# Nanobody design against a polymerase nucleotidyl transferase domain-containing protein

The target, possibly a single domain, comes from an Actinomycetes bacterium: MDAAIVVGLQKAKAAFPGADLIVFGSQARGSLRPGSDLDVCALFPTLTKDAFELAYDVSTEIHRHLDLALDVVVCDRQQFNARSQETWTLEYQIRAEGVIV

The starting nanobody binder, numbered sequentially along its chain: EVQLVESGGGVVQPGGSLRLSCAASGSTSGLIAMAWYRQAPGKQRELVALILRSGSTSSADSVKGRFTISRVNAKDTVYLQMNSLRPEDTALYYCYMRTYSGTGVVDYWGQGTLVTVSS

All structures and outcomes are computational predictions, assessed at the interface rather than measured.

## 1. Position 98

Mutating R to F at position 98, in CDR3, is predicted to be deleterious. The binder's R98 forms a salt bridge with target E91, although it also lies near the like-charged R83. Phenylalanine removes both the attraction and the repulsion, and no reliable complex emerges. In this background, the salt bridge may be worth more than the repulsion costs.

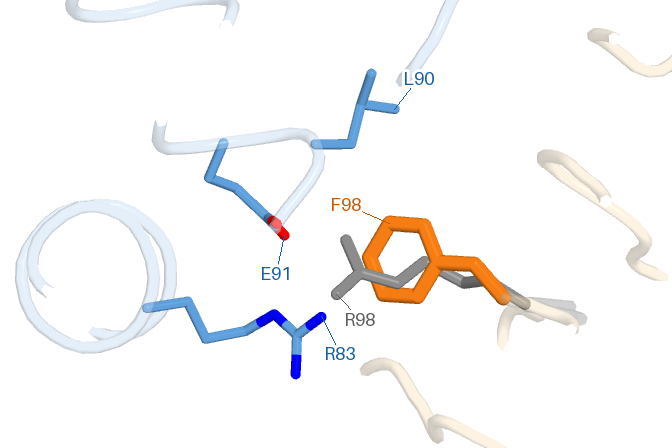
R to F at position 98 beside target R83, L90 and E91, with the old side chain gray, the new one orange and target residues blue. Here and below, any dashes link polar atoms that lie close in one sampled model; the text follows the consensus of the predictions, so the two can differ.

## 2. Position 53

With R to F at position 53, in CDR2, the variant ranks far lower than the starting design. The arginine pairs with D71 on a target strand. An aromatic ring cannot replace that charge interaction, which may explain why the binding pose becomes uncertain.

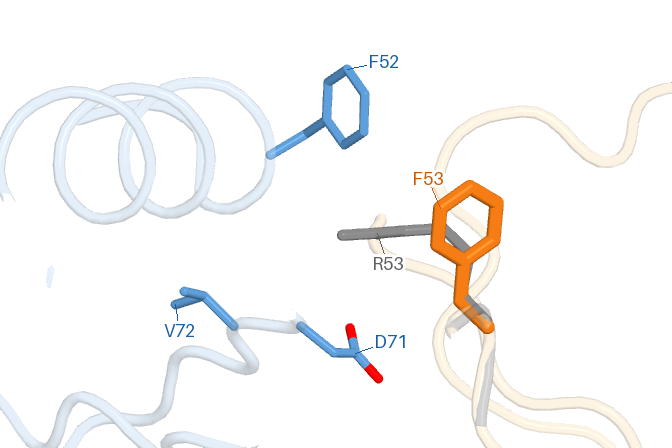
R to F at position 53, near target F52, D71 and V72.

## 3. Positions 50, 53 and 56

Combining L to F at position 50, R to F at 53 and S to G at 56 is expected to reduce affinity sharply. The original CDR2 residues respectively touch target L90, pair with D71 and hydrogen-bond to D39. The variant has no dependable pose, but since the mutation at 53 is damaging alone, little can be inferred about the other two.

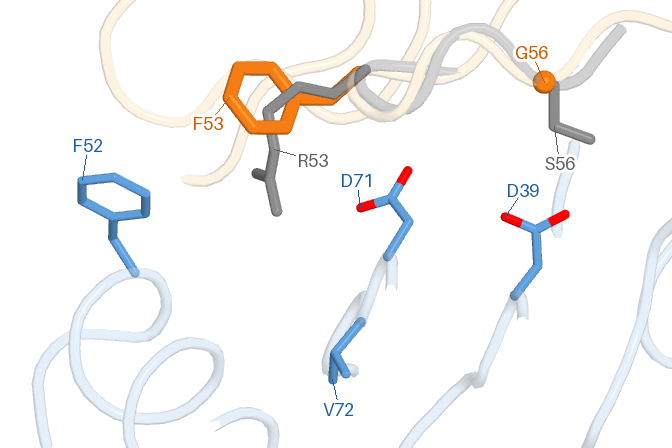
R to F at position 53 and S to G at 56, overlaid on the earlier pose, with target D39, F52, D71 and V72.

## 4. Position 57

T to Y at position 57 is predicted to be neutral. The CDR2 threonine only grazes target R29, whereas the tyrosine hydrogen-bonds to it through its backbone. Binder Y100 gains a bond to the target's V72 backbone, but binder S54 loses bonds to target D37 and D71. These changes may cancel, and the starting design remains the running best.

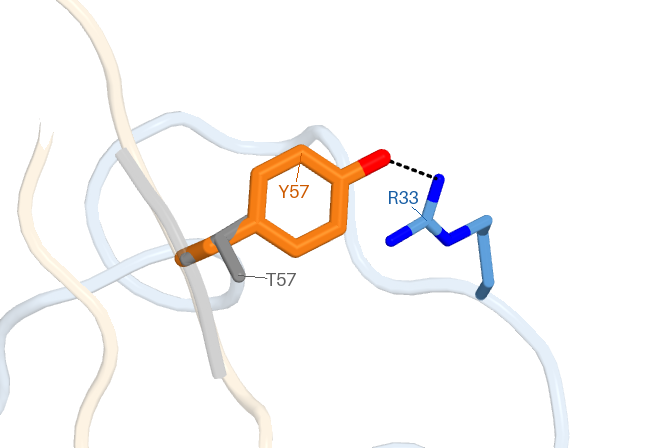
T to Y at position 57, with target R33.

## 5. Position 105

The variant carrying V to N at position 105 ranks higher. This CDR3 valine hardly reaches target R83, while asparagine hydrogen-bonds to both Q79 and R83. An amide plausibly suits this polar helical surface better, even though framework L47 loses contact with target Q93. The variant becomes the running best.

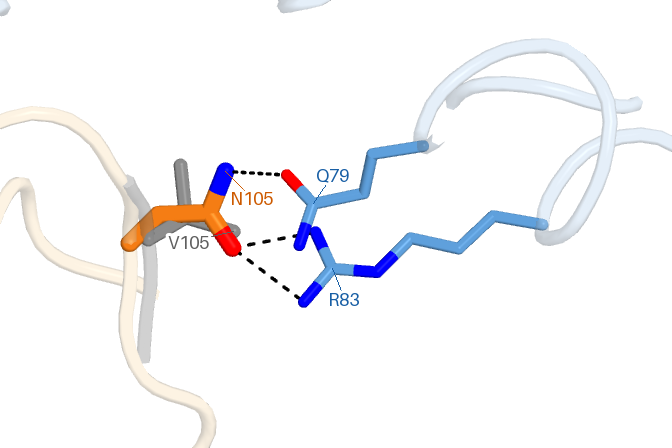
V to N at position 105, beside target Q79 and R83.

## 6. Positions 54, 58 and 105

Together, S to A at position 54, S to N at 58 and N to T at 105 are expected to enhance affinity. Binder A54 gives up the serine's side-chain bonds to target D39 and D71 and its contact with D37, but still rests against D71 and bonds to it through the backbone. Binder N58 keeps a hydrogen bond to target Q93, fits against that residue and adds a bond to R29. Binder T105 retains the bond to target R83 but not Q79.

Elsewhere, binder L52 gains contact with target D71, and binder D107 loses its salt bridge to R83. No mutation can be credited individually, and all three enter the running best.

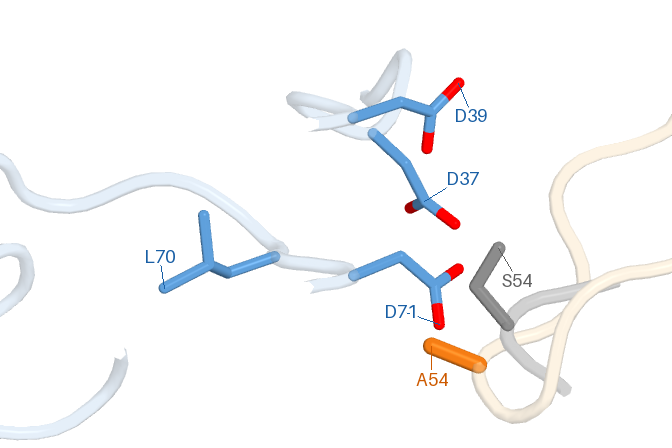
S to A at position 54, with target D37, D39, L70 and D71.

## 7. Positions 30, 32 and 100

G to S at position 30, I to A at 32 and Y to N at 100 are jointly predicted to be very harmful. In CDR1, G30 brushes target F52 and I32 lies against V73. In CDR3, Y100 covers target A51, F52, A55 and V74 and hydrogen-bonds to the V74 backbone. Shrinking two side chains probably leaves this nonpolar surface poorly covered, and the complex cannot be modelled with confidence.

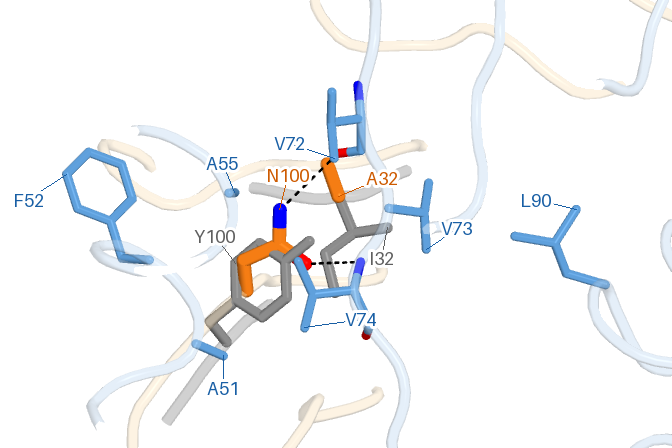
Y to N at position 100 and I to A at 32, with target A51, F52, A55, V72, V73, V74 and L90.

## 8. Positions 30, 53 and 100

A variant with G to R at position 30, R to D at 53 and Y to A at 100 ranks far lower. Binder R53 now only skims target D71, but aspartate would put a like charge nearby. Alanine removes the ring and hydroxyl of binder Y100, and arginine adds bulk near target F52. Any of these could account for the lack of a credible pose.

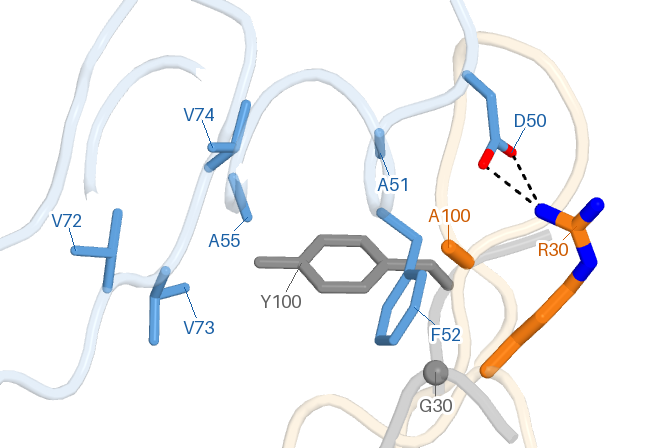
Y to A at position 100 and G to R at 30, with target D50, A51, F52, A55, V72, V73 and V74.

## 9. Position 98

On the current running best, R to F at position 98 is predicted to be beneficial, and it is carried forward. Phenylalanine trades the salt bridge with target E91 for close contact with R83, L90 and E91, and removes the positive charge beside R83. Binder D107 regains its salt bridge to R83, binder Y96 meets target W88, and the binder's S56 backbone bonds to D71. Binder N58, T103 and T105 each give up an interaction.

The same mutation is deleterious in variant 1, so its effect evidently depends on the intervening changes at binder positions 54, 58 and 105. The contacts do not reveal which matters.

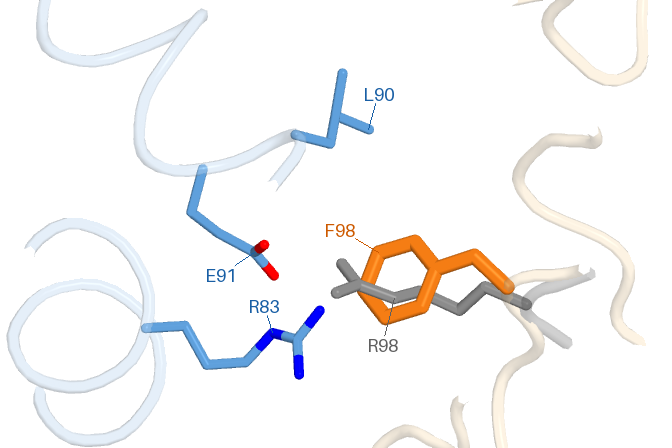
R to F at position 98, with target R83, L90 and E91.

## 10. Positions 52, 56 and 102

L to K at position 52, S to R at 56 and G to Y at 102 are expected to reduce affinity greatly. Binder L52 sits against target F24, D39 and D71, S56 hydrogen-bonds to D37, D39 and D71, and G102 shares a backbone bond with A51. Positive charges might seem suited to the aspartates, yet no convincing pose results. The larger side chains may not fit, though their effects cannot be separated.

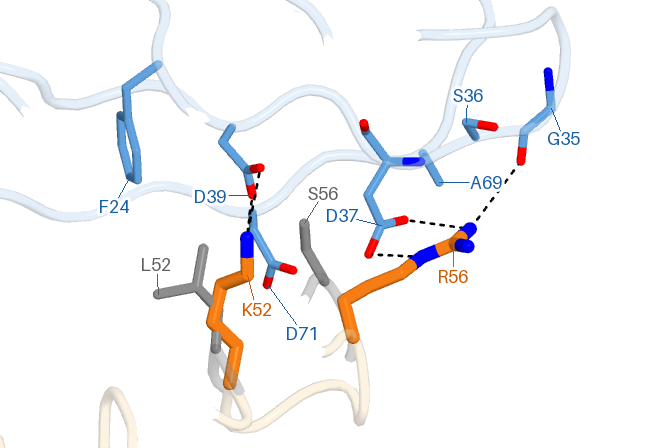
S to R at position 56 and L to K at 52, with target F24, G35, S36, D37, D39, A69 and D71.

## 11. Positions 96, 100 and 104

Introducing Y to F at positions 96 and 100, with G to T at 104, is predicted to be strongly deleterious. Binder Y96 touches target W88, and G104 lies at the edge of Q79. Both rings survive, but binder residue 100 loses the hydroxyl that can bond to the target's V74 backbone. That loss, the missing hydroxyl at 96 or a stiffer CDR3 could underlie the unresolved pose.

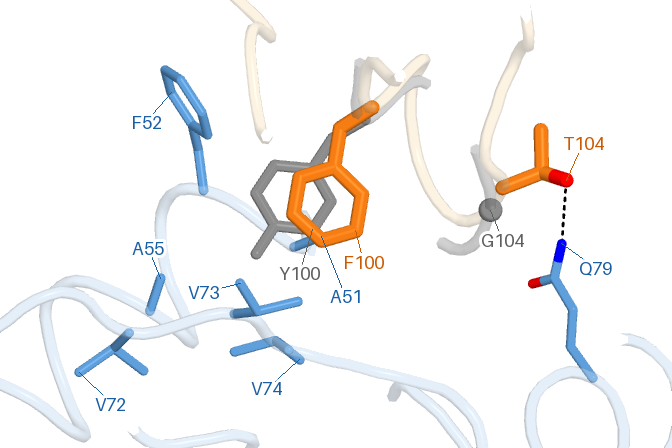
Y to F at position 100 and G to T at 104, with target A51, F52, A55, V72, V73, V74 and Q79.

## 12. Position 53

R to I at position 53 ranks far below the running best. Here the arginine lies along target F52, whereas isoleucine makes only marginal contact with D71. Since phenylalanine also fares poorly, hydrophobicity alone seems insufficient. Arginine's reach and positive charge may both matter between these aromatic and acidic neighbours.

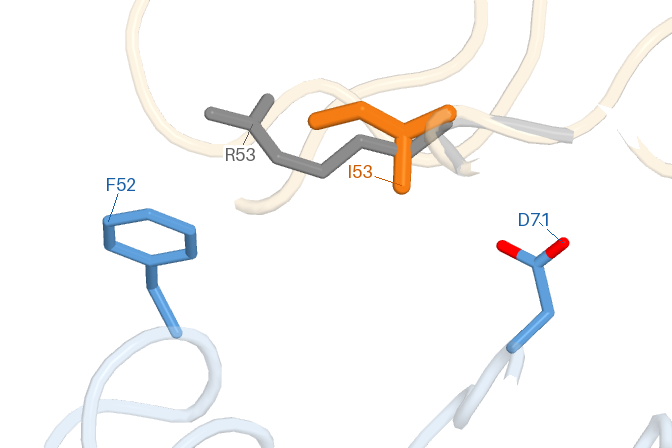
R to I at position 53, with target F52 and D71.

## 13. Positions 98, 104 and 107

The combination of F to Y at position 98, G to D at 104 and D to W at 107 is predicted to be highly harmful. Nevertheless, binder Y98 hydrogen-bonds to target R83 and E91, and binder D104 and T105 bond to Q79 and R83, respectively. Binder W107 lies against target R83 and W88 but forfeits the salt bridge. Losing that charge pair or burying polar groups may be costly, although these contacts do not explain so large a drop.

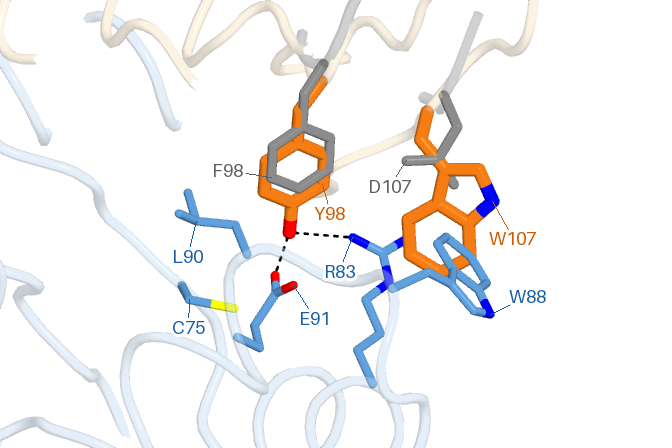
F to Y at position 98 and D to W at 107, with target C75, R83, W88, L90 and E91.

## 14. Position 100

A large reduction in affinity is expected from Y to I at position 100. Isoleucine offers neither a broad ring for target A51, F52 and A55 nor a hydroxyl for the V74 backbone, and no trustworthy pose is found. This single mutation shows that the predictions depend on the tyrosine, consistent with the combined variants that replace it.

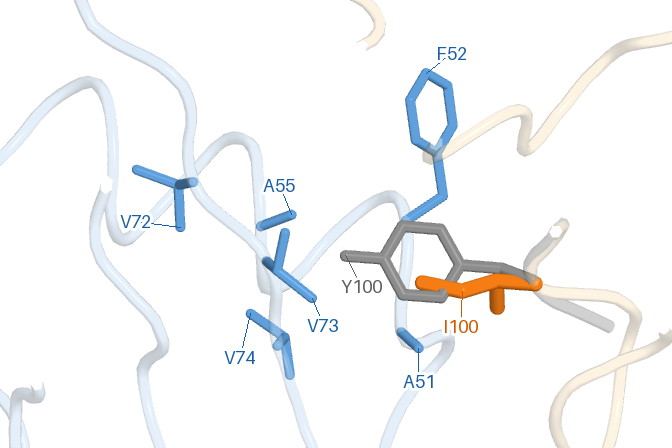
Y to I at position 100, overlaid on the earlier pose, with target A51, F52, A55, V72, V73 and V74.

## 15. Position 102

With G to S at position 102, the design ranks much lower. The backbone bond to target A51 disappears, and serine finds no consistent partner. Binder L50, Y100 and T103 also lose contact with target L90, A55 and L47, respectively. CDR3 may require glycine's small size or backbone freedom here, which would also fit variant 10.

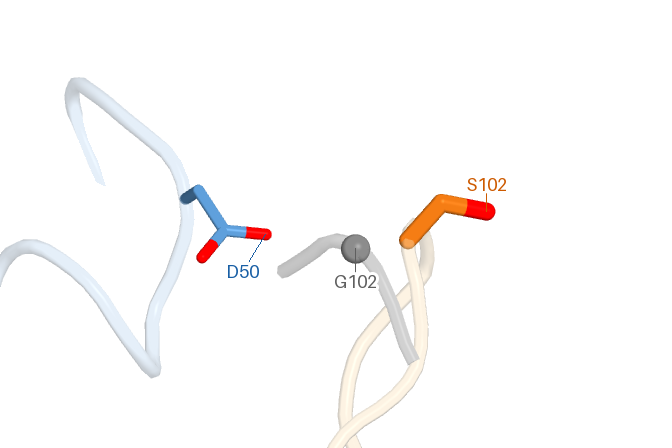
G to S at position 102, with target D50.

## 16. Position 52

L to A at position 52 is predicted to be severely deleterious. Leucine spans target F24, D39 and D71, and without it the binder's placement is uncertain. A methyl group probably underfills a site that may also be unsuited to the charged lysine of variant 10.

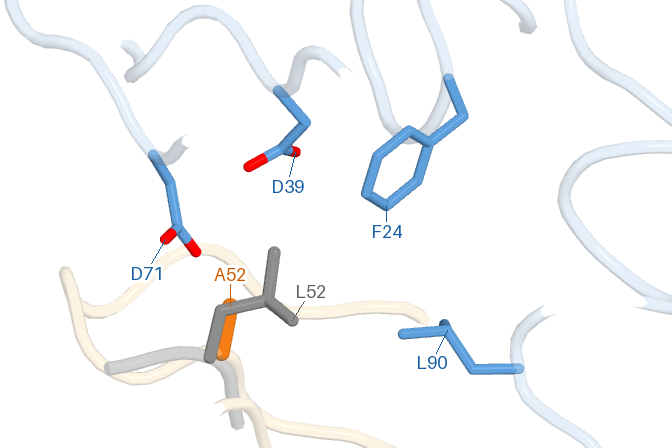
L to A at position 52, with target F24, D39, D71 and L90.

## What the target favors

Variant 9 is the best overall, ranking far higher than the start with a confidently predicted interface. It carries S to A at position 54, S to N at 58, R to F at 98 and V to T at 105.

Its sequence is: EVQLVESGGGVVQPGGSLRLSCAASGSTSGLIAMAWYRQAPGKQRELVALILRAGSTNSADSVKGRFTISRVNAKDTVYLQMNSLRPEDTALYYCYMFTYSGTGTVDYWGQGTLVTVSS

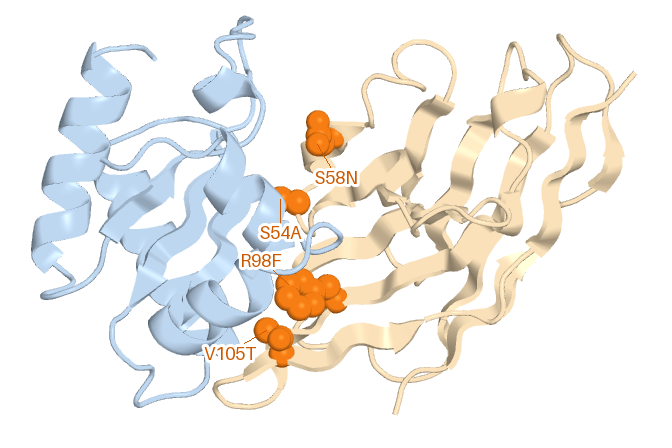
The final complex, with the target pale blue, the binder pale orange and side chains that differ from the start as orange spheres.

In CDR3, the predictions favor tyrosine at 100, covering the target's A51–A55 helix and bonding to its V74 backbone, and glycine at 102. In CDR2, they favor leucine at 52 against target F24 and arginine at 53 near F52 and D71. Small residues at binder positions 54 and 56 supply backbone bonds to the acidic patch, and N58 reaches target R29, although none is tested alone.

Around target R83, the predictions favor a small polar residue at binder position 105 and, once 54, 58 and 105 have changed, phenylalanine at 98. Binder D107 provides the countercharge and joins Y37, Y96 and W109 around target W88, while binder I32 and L50 cover target V73 and L90.

The predictions argue against replacing binder L52, R53, Y100 or G102, and against assuming that extra hydrogen bonds or complementary charges will improve a design.